The binder covers a patch of a TIGR04076 family protein made of several loops, a short helix and a little of one strand, where hydrophobic side chains lie among polar ones and exposed backbone. It is a minibinder of 75 residues.

Target sequence: MATGYRVIVTAKEVIGRCPVYKPGSKMVIDRPVDGLVYINTKESDNICIHALSALMNLIVPFIHGVAAKDLGMSDKEDVGYARCPAPPPPYIPEESVIFELKREKREFPEY

Starting binder sequence: DRRINIKAKKGNLLIYVMILIYILQKHTKDPELIQRIVEEFIKLFLLPDRDWIKVTLIVDKDDNIISDKVEKVKQ

Backbone model:
Amino acid sequence: MATGYRVIVTAKEVIGRCPVYKPGSKMVIDRPVDGLVYINTKESDNICIHALSALMNLIVPFIHGVAAKDLGMSDKEDVGYARCPAPPPPYIPEESVIFELKREKREFPEY
Amino acid sequence: DRRINIKAKKGNLLIYVMILIYILQKHTKDPELIQRIVEEFIKLFLLPDRDWIKVTLIVDKDDNIISDKVEKVKQ
């Protein structure tokens, strides 16, 4: 067992329509060792590529140790918030998901 | 066996293909399978509608893809 990191991206609030997420849905990203980051499909609910593309520039530094406060996601170290980008009304009807990003230490099997 | 559901809407095709490949590489080492799934995804992505695309993978106990489906999401 080796210590690594996990980021849990949880849909906290769904605004308007989302065919992927309901409140409580999650995507899990694991960093079991330096140099390896992957989406854990076993621990994730539905995986939204649109959301991942919007959040990846936050997830990657976050899972590598940058504090949520230094990424502008919250006032905290290990918990932050972000939303799925979409044009605001009146350009389209309001549609967004508010995500909580939580970072955890975790034990992973060694290879 | 277990199911992996991957969904996408219109957006940056280049970035979405890169993320799709990144996910697929965890579940197969066959580059021809990856290419076929990506080509099907791109084909649907380029259609003029705004429907979502779903990629459904069935993986075995070793997390290897044993079947795949790429389709438009219907309401």

At the start, the binder's first strand runs along the target, making backbone hydrogen bonds with target Ile47 and Ile49. Its first helix lies across target Val37 to Thr41 and Ile49 to Ser53, and a loop residue, binder Trp52, rests on target Pro19, Val20 and Cys48. Each round edits the current lead, meaning the best binder so far, and is compared with it. All structures, and all verdicts on whether binding rises, falls or holds, come from computation rather than measurement.

## Round 1: positions 9 and 26

Lys9 to Arg and Lys26 to Gln are together predicted to improve binding. In the loop after the first strand, Lys9 packs on target His50 and forms a salt bridge with target Glu95; arginine keeps the packing, though the bridge is absent from this model. In the first helix, Lys26 lies against target Tyr38, whereas the glutamine amide hydrogen-bonds to the backbone of target Ile39. Binder Tyr22 also loses its packing on Tyr38.

The new hydrogen bond may outweigh these losses, but neither edit is tested alone. Both enter the current lead.

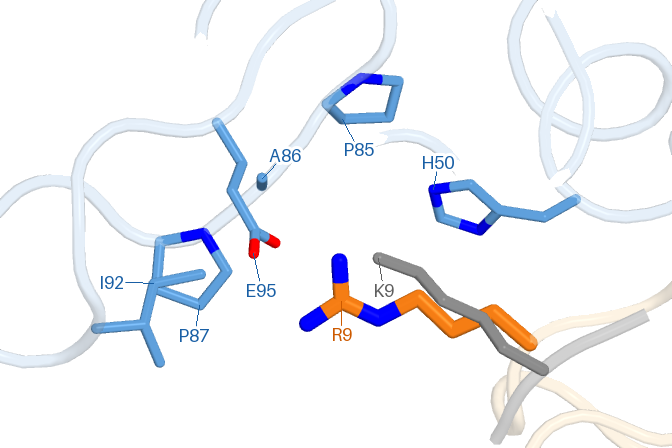
Lys9 to Arg near target His50 and Glu95, with the old side chain in gray, the new one in orange and target residues in blue. Throughout, dashed lines are the polar contacts of just the one model drawn; the text counts only contacts that most of the models share.

## Round 2: position 16

With Tyr16 to Thr, computed binding goes down sharply. This tyrosine in the first helix spreads over target Ile49, His50 and Ser53 and hydrogen-bonds to His50. The variant has no reliable bound model, so its contacts are unknown. Threonine is probably too short to cover that surface or bring its hydroxyl within reach of the histidine. Tyr16 stays.

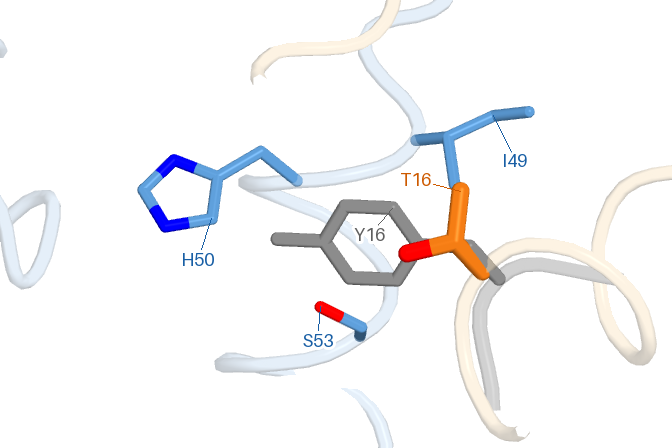
Tyr16 to Thr beside target Ile49, His50 and Ser53.

## Round 3: position 74

Lys74 to Pro is predicted to be harmless, with binding about the same. Neither residue makes lasting contact with the target from this loop near the binder's C-terminus, which likely explains the tolerance. A salt bridge appears between binder Arg9 and target Glu95, with no clear overall benefit. The edit is not carried forward.

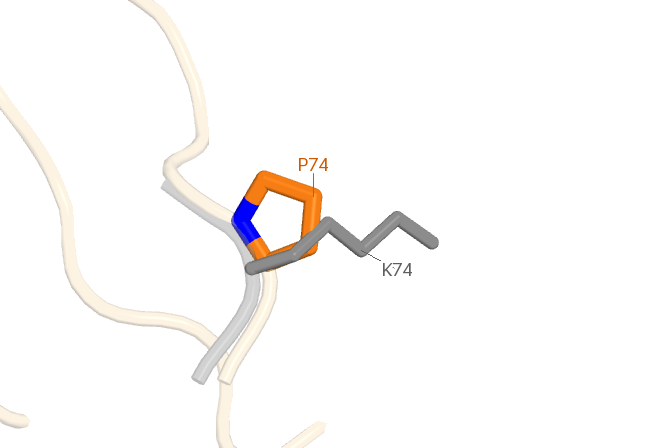
Lys74 to Pro, with no target residue near enough to be drawn.

## Round 4: positions 5 and 6

The predicted effect of Asn5 to His with Ile6 to Val is negative. Both sit in the first strand. Histidine preserves the backbone pairing with target Ile47 but loses the hydrogen bond that Asn5 makes to target Asn46. Valine still packs on target Ile49, with one carbon fewer than isoleucine. The missing bond, the smaller side chain or both could be responsible, and the current lead is unchanged.

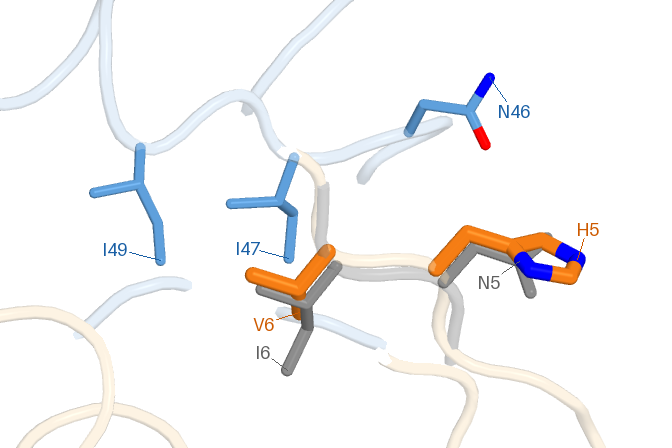
Asn5 to His and Ile6 to Val alongside target Asn46, Ile47 and Ile49.

## Round 5: positions 23 and 27

Ile23 to Thr and His27 to Phe are predicted to weaken binding greatly. In the current lead's first helix, Ile23 packs on target Ile39, while His27 both touches and hydrogen-bonds to target Thr41. The variant cannot be placed on the target with confidence. Threonine brings a polar group to a hydrophobic contact, and the phenylalanine ring cannot replace the histidine's hydrogen bond, so either might do the damage. Both are dropped.

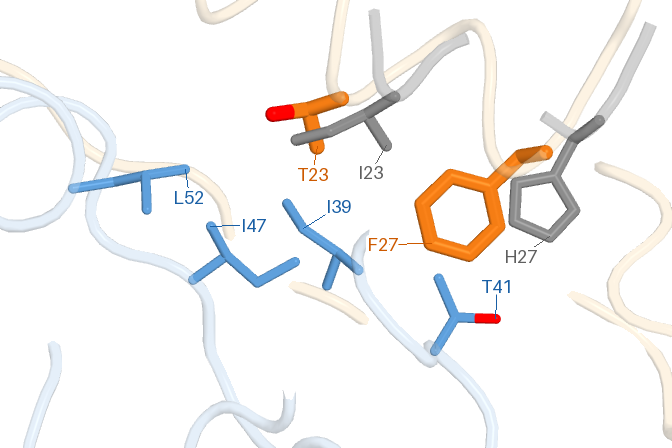
Ile23 to Thr and His27 to Phe near target Ile39, Thr41, Ile47 and Leu52.

## Round 6: positions 20 and 23

Computed binding falls steeply with Leu20 to Pro and Ile23 to Val. Leu20 and Ile23 lie on the same face of the first helix, against target Ile49 and Ile39 respectively. No dependable complex emerges for the variant. Proline lacks the backbone NH that a helix needs and may distort this one, while valine offers less hydrophobic surface. Their effects cannot be separated, and neither is kept.

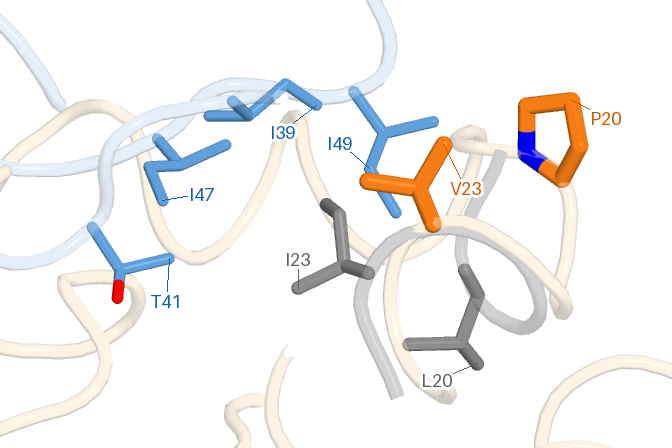
Leu20 to Pro and Ile23 to Val, with the variant laid onto the earlier design's pose near target Ile39, Thr41, Ile47 and Ile49.

## Round 7: positions 2 and 4

Arg2 to Lys with Ile4 to Leu is predicted to be very harmful. At the start of the first strand, Arg2 hydrogen-bonds to the side chain and backbone of target Thr41 and lies along target Lys42; Ile4 also packs on Thr41. How the variant would sit on the target is uncertain.

Both edits look conservative. Yet lysine lacks arginine's broad, hydrogen-bonding guanidinium group, and leucine branches differently from isoleucine and favors strands less. Shape may therefore matter here beyond charge and hydrophobicity. The current lead stands.

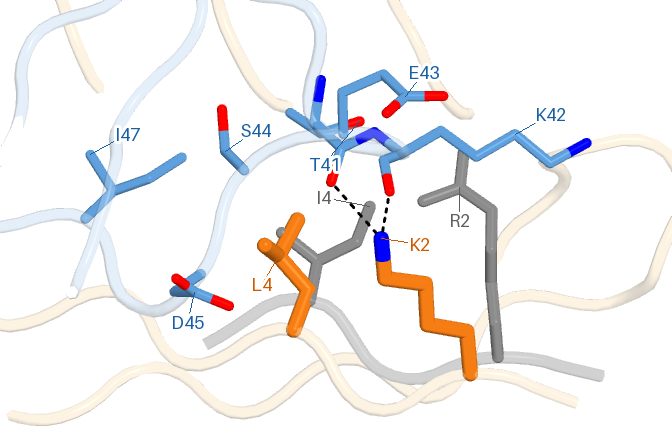
Arg2 to Lys and Ile4 to Leu by target Thr41, Lys42 and Ile47.

## Round 8: position 7

Lys7 to Tyr is predicted to strengthen binding greatly. From the first strand, the lysine hydrogen-bonds to the backbone of target Pro19 and packs on target Val20. Tyrosine gives up that bond but lies against both Val20 and target Asn46, with the backbone pairing to target Ile47 and Ile49 intact. Binder Arg9 also gains a salt bridge to target Glu95.

That bridge brought no clear gain in round 3, so the likelier cause is a flat, rigid ring fitting this spot better than a flexible charged chain. Tyr7 joins the current lead.

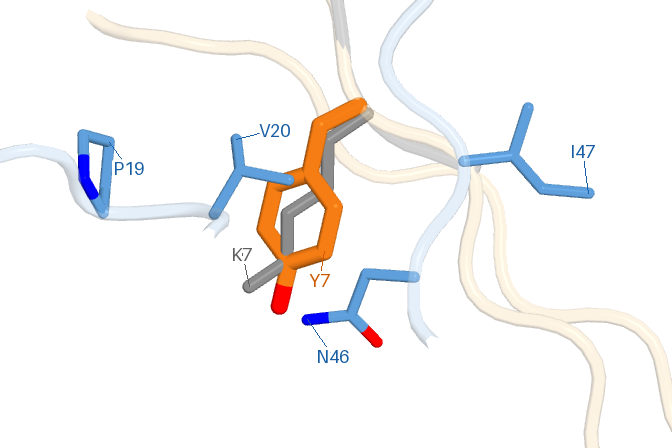
Lys7 to Tyr among target Pro19, Val20, Asn46 and Ile47.

## Round 9: position 52

For Trp52 to Asn, the predicted effect is negative. The tryptophan reaches from a binder loop to cover target Pro19, Val20 and Cys48, whereas asparagine only grazes Pro19. A small polar side chain presumably leaves this hydrophobic patch uncovered, and a new hydrogen bond from the backbone of binder Gln75 to target Arg17 does not make up the difference. Trp52 is retained.

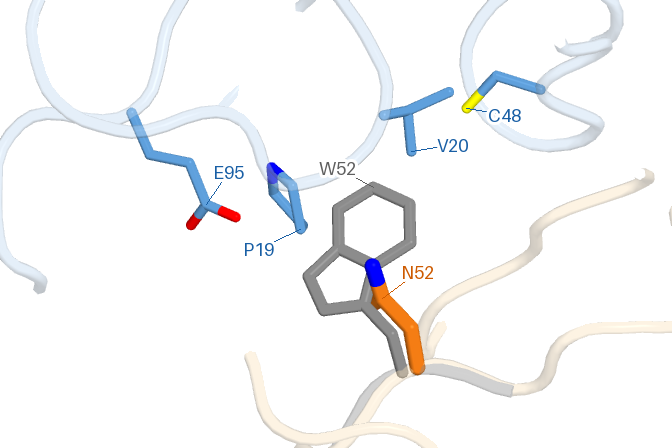
Trp52 to Asn next to target Pro19, Val20 and Cys48.

## Round 10: position 27

His27 to Tyr is predicted to impair binding. Tyrosine still hydrogen-bonds from the first helix to target Thr41, but no longer packs on it as histidine does. Binder Arg2 loses its bond to the Thr41 backbone and sits close to the like charge of target Lys42, although binder Tyr22 gains contact with target Ile39. The larger ring seems to disturb the arrangement around Thr41, so a hydrogen bond alone may not be enough here. His27 remains.

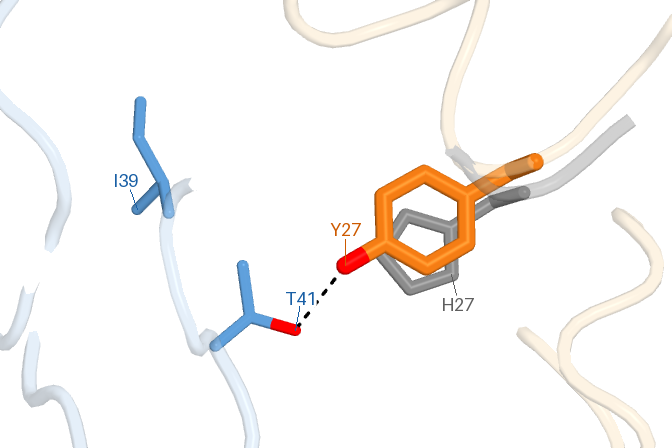
His27 to Tyr beside target Ile39 and Thr41.

## Round 11: positions 2 and 7

Arg2 to Gln and Tyr7 to Trp send computed binding far down. Glutamine loses the arginine's hydrogen bonds to target Thr41 and bonds instead to the backbone of target Lys42, still packing on that residue. Binder Asp63 gains a salt bridge with Lys42. Tryptophan touches target Val20 and Asn46 as tyrosine does and preserves the strand pairing.

The visible loss is at Thr41, but the bulkier ring could also carry a cost that the contacts do not reveal. Neither edit is adopted.

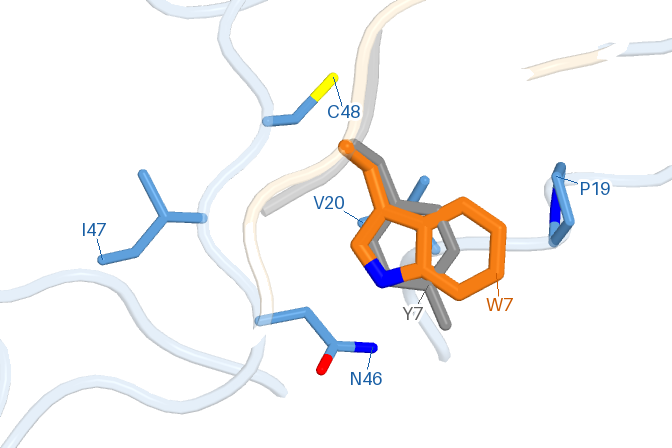
Tyr7 to Trp near target Pro19, Val20, Asn46, Ile47 and Cys48.

## Round 12: position 2

Arg2 to Asp is predicted to be harmful. Aspartate forms a salt bridge with target Lys42, as does binder Asp63, but the arginine's hydrogen bonds to target Thr41 and its packing on Lys42 disappear. Matching the nearby charge is apparently worth less than reaching Thr41, a reading consistent with the lysine and glutamine variants. The current lead keeps Arg2.

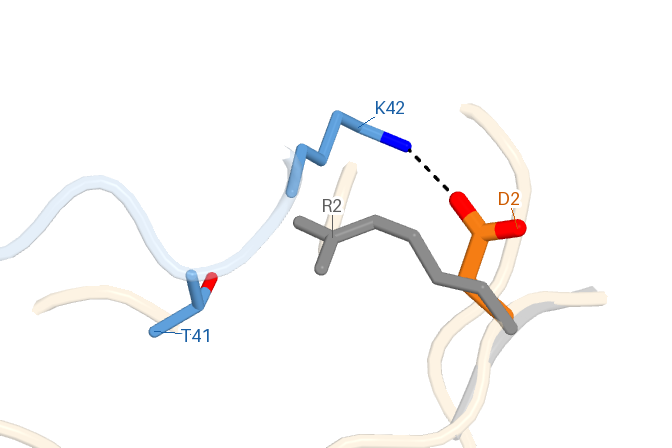
Arg2 to Asp by target Thr41 and Lys42.

## Round 13: positions 6 and 9

Ile6 to Phe and Arg9 to Leu have a strongly negative predicted effect. Phenylalanine extends the strand's packing from target Ile49 to Ile47, and binder Gln26 picks up contact with target Tyr38. Leucine, however, scarcely reaches target His50, on which arginine packs, and cannot form the salt bridge with target Glu95. Losing the long basic side chain is a plausible cause, though the phenylalanine may also crowd the interface. Both edits are set aside.

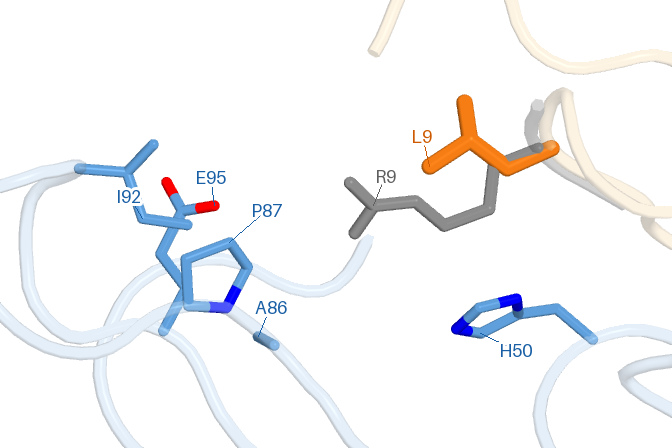
Arg9 to Leu near target His50, Pro87, Ile92 and Glu95.

## Round 14: positions 8 and 9

Computed binding drops a long way with Ala8 to Arg and Arg9 to Lys. Ala8, in the first strand, only brushes target Ile49, while Arg9 engages target His50 and Glu95. The variant yields no trustworthy binding arrangement. Lysine at position 9 made both contacts in the starting design, so suspicion falls on a long charged residue at position 8 beside hydrophobic Ile49, though no variant isolates it. The current lead carries on unchanged.

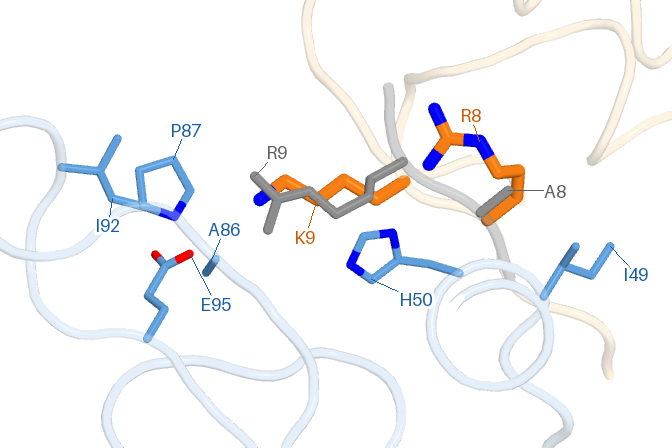
Ala8 to Arg and Arg9 to Lys near target Ile49, His50 and Glu95.

## Round 15: positions 6 and 16

Ile6 to Asp with Tyr16 to Phe is predicted to impair binding severely. Ile6 in the strand and Tyr16 in the helix both pack on target Ile49, and the variant's position on the target is unresolved. Aspartate would set a charge against that hydrophobic side chain, while phenylalanine keeps the ring but lacks the hydroxyl for bonding to target His50. The pair does not show how much the hydroxyl matters alone, and neither edit goes forward.

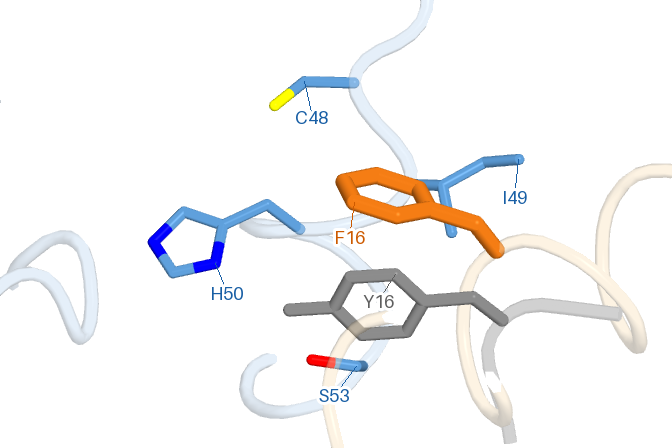
Tyr16 to Phe, with the variant laid onto the earlier design's pose beside target Cys48, Ile49, His50 and Ser53.

## Round 16: position 7

With Tyr7 to Leu, computed binding goes down. Leucine packs on the same target residues, Val20 and Asn46, and keeps the backbone bonds to target Ile47 and Ile49, so the contacts alone do not explain the drop. Tyrosine's flat ring may simply fit more closely. The tryptophan variant gives no support to the idea that any large ring will do. Tyr7 stays.

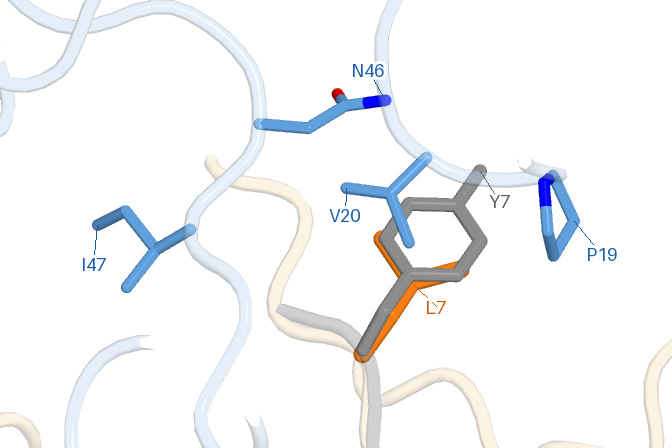
Tyr7 to Leu among target Pro19, Val20, Asn46 and Ile47.

## Round 17: position 10

Lys10 to Leu is predicted to weaken binding by a wide margin. Neither side chain makes sustained contact with the target, so the contacts offer no explanation. The edit might alter the binder loop that also holds Arg9, but that is conjecture. It is not kept.

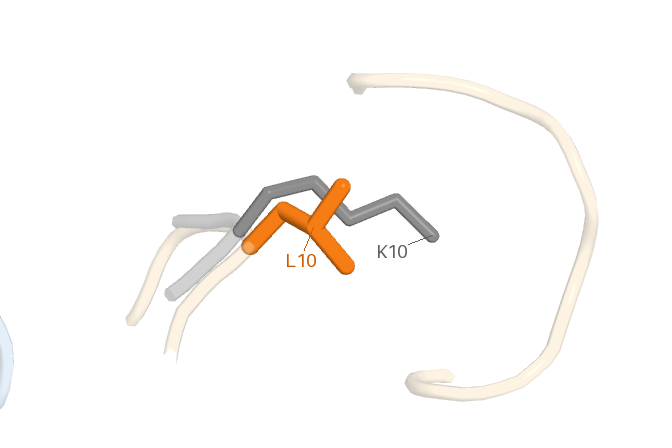
Lys10 to Leu, with no target residue close enough to appear.

## The resulting design

The best design overall is the one from round 8, carrying Lys7 to Tyr, Lys9 to Arg and Lys26 to Gln. Its predicted binding is far stronger than that of the starting design, and its interface is modelled with confidence.

Final binder sequence: DRRINIYARKGNLLIYVMILIYILQQHTKDPELIQRIVEEFIKLFLLPDRDWIKVTLIVDKDDNIISDKVEKVKQ

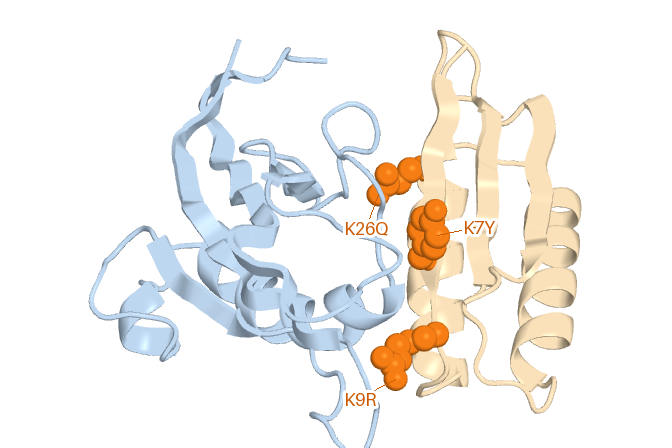
The whole final complex, with the target in pale blue, the binder in pale orange and the side chains that differ from the start as orange spheres.

## What this target wants

The predictions favor a binder strand paired with the backbone of target Ile47 and Ile49, next to a helix with a hydrophobic face. Binder Ile6, Tyr16, Ile19 and Leu20 gather around target Ile49, and binder Ile23 covers target Ile39. The clearest single-edit evidence supports tyrosine at position 7 against target Val20 and Asn46, tyrosine at 16 against target His50, and tryptophan at 52 over target Pro19, Val20 and Cys48.

Around target Thr41, the models prefer arginine at binder position 2 and histidine at 27, each supplying hydrogen bonds as well as packing. With evidence only from paired edits, they also favor Ile4 beside target Thr41, Asn5 bonding to target Asn46, a small residue at 8, a long basic residue at 9 facing target His50 and Glu95, and Gln26 bonding to the backbone of target Ile39.

The predictions argue against shrinking the aromatic side chains, placing polar or charged groups on the target's isoleucines, putting proline in the contact helix, and trading the bonds to target Thr41 for a salt bridge with target Lys42. Positions without target contacts need care too: binder position 74 tolerates proline in the models, but position 10 strongly prefers lysine to leucine.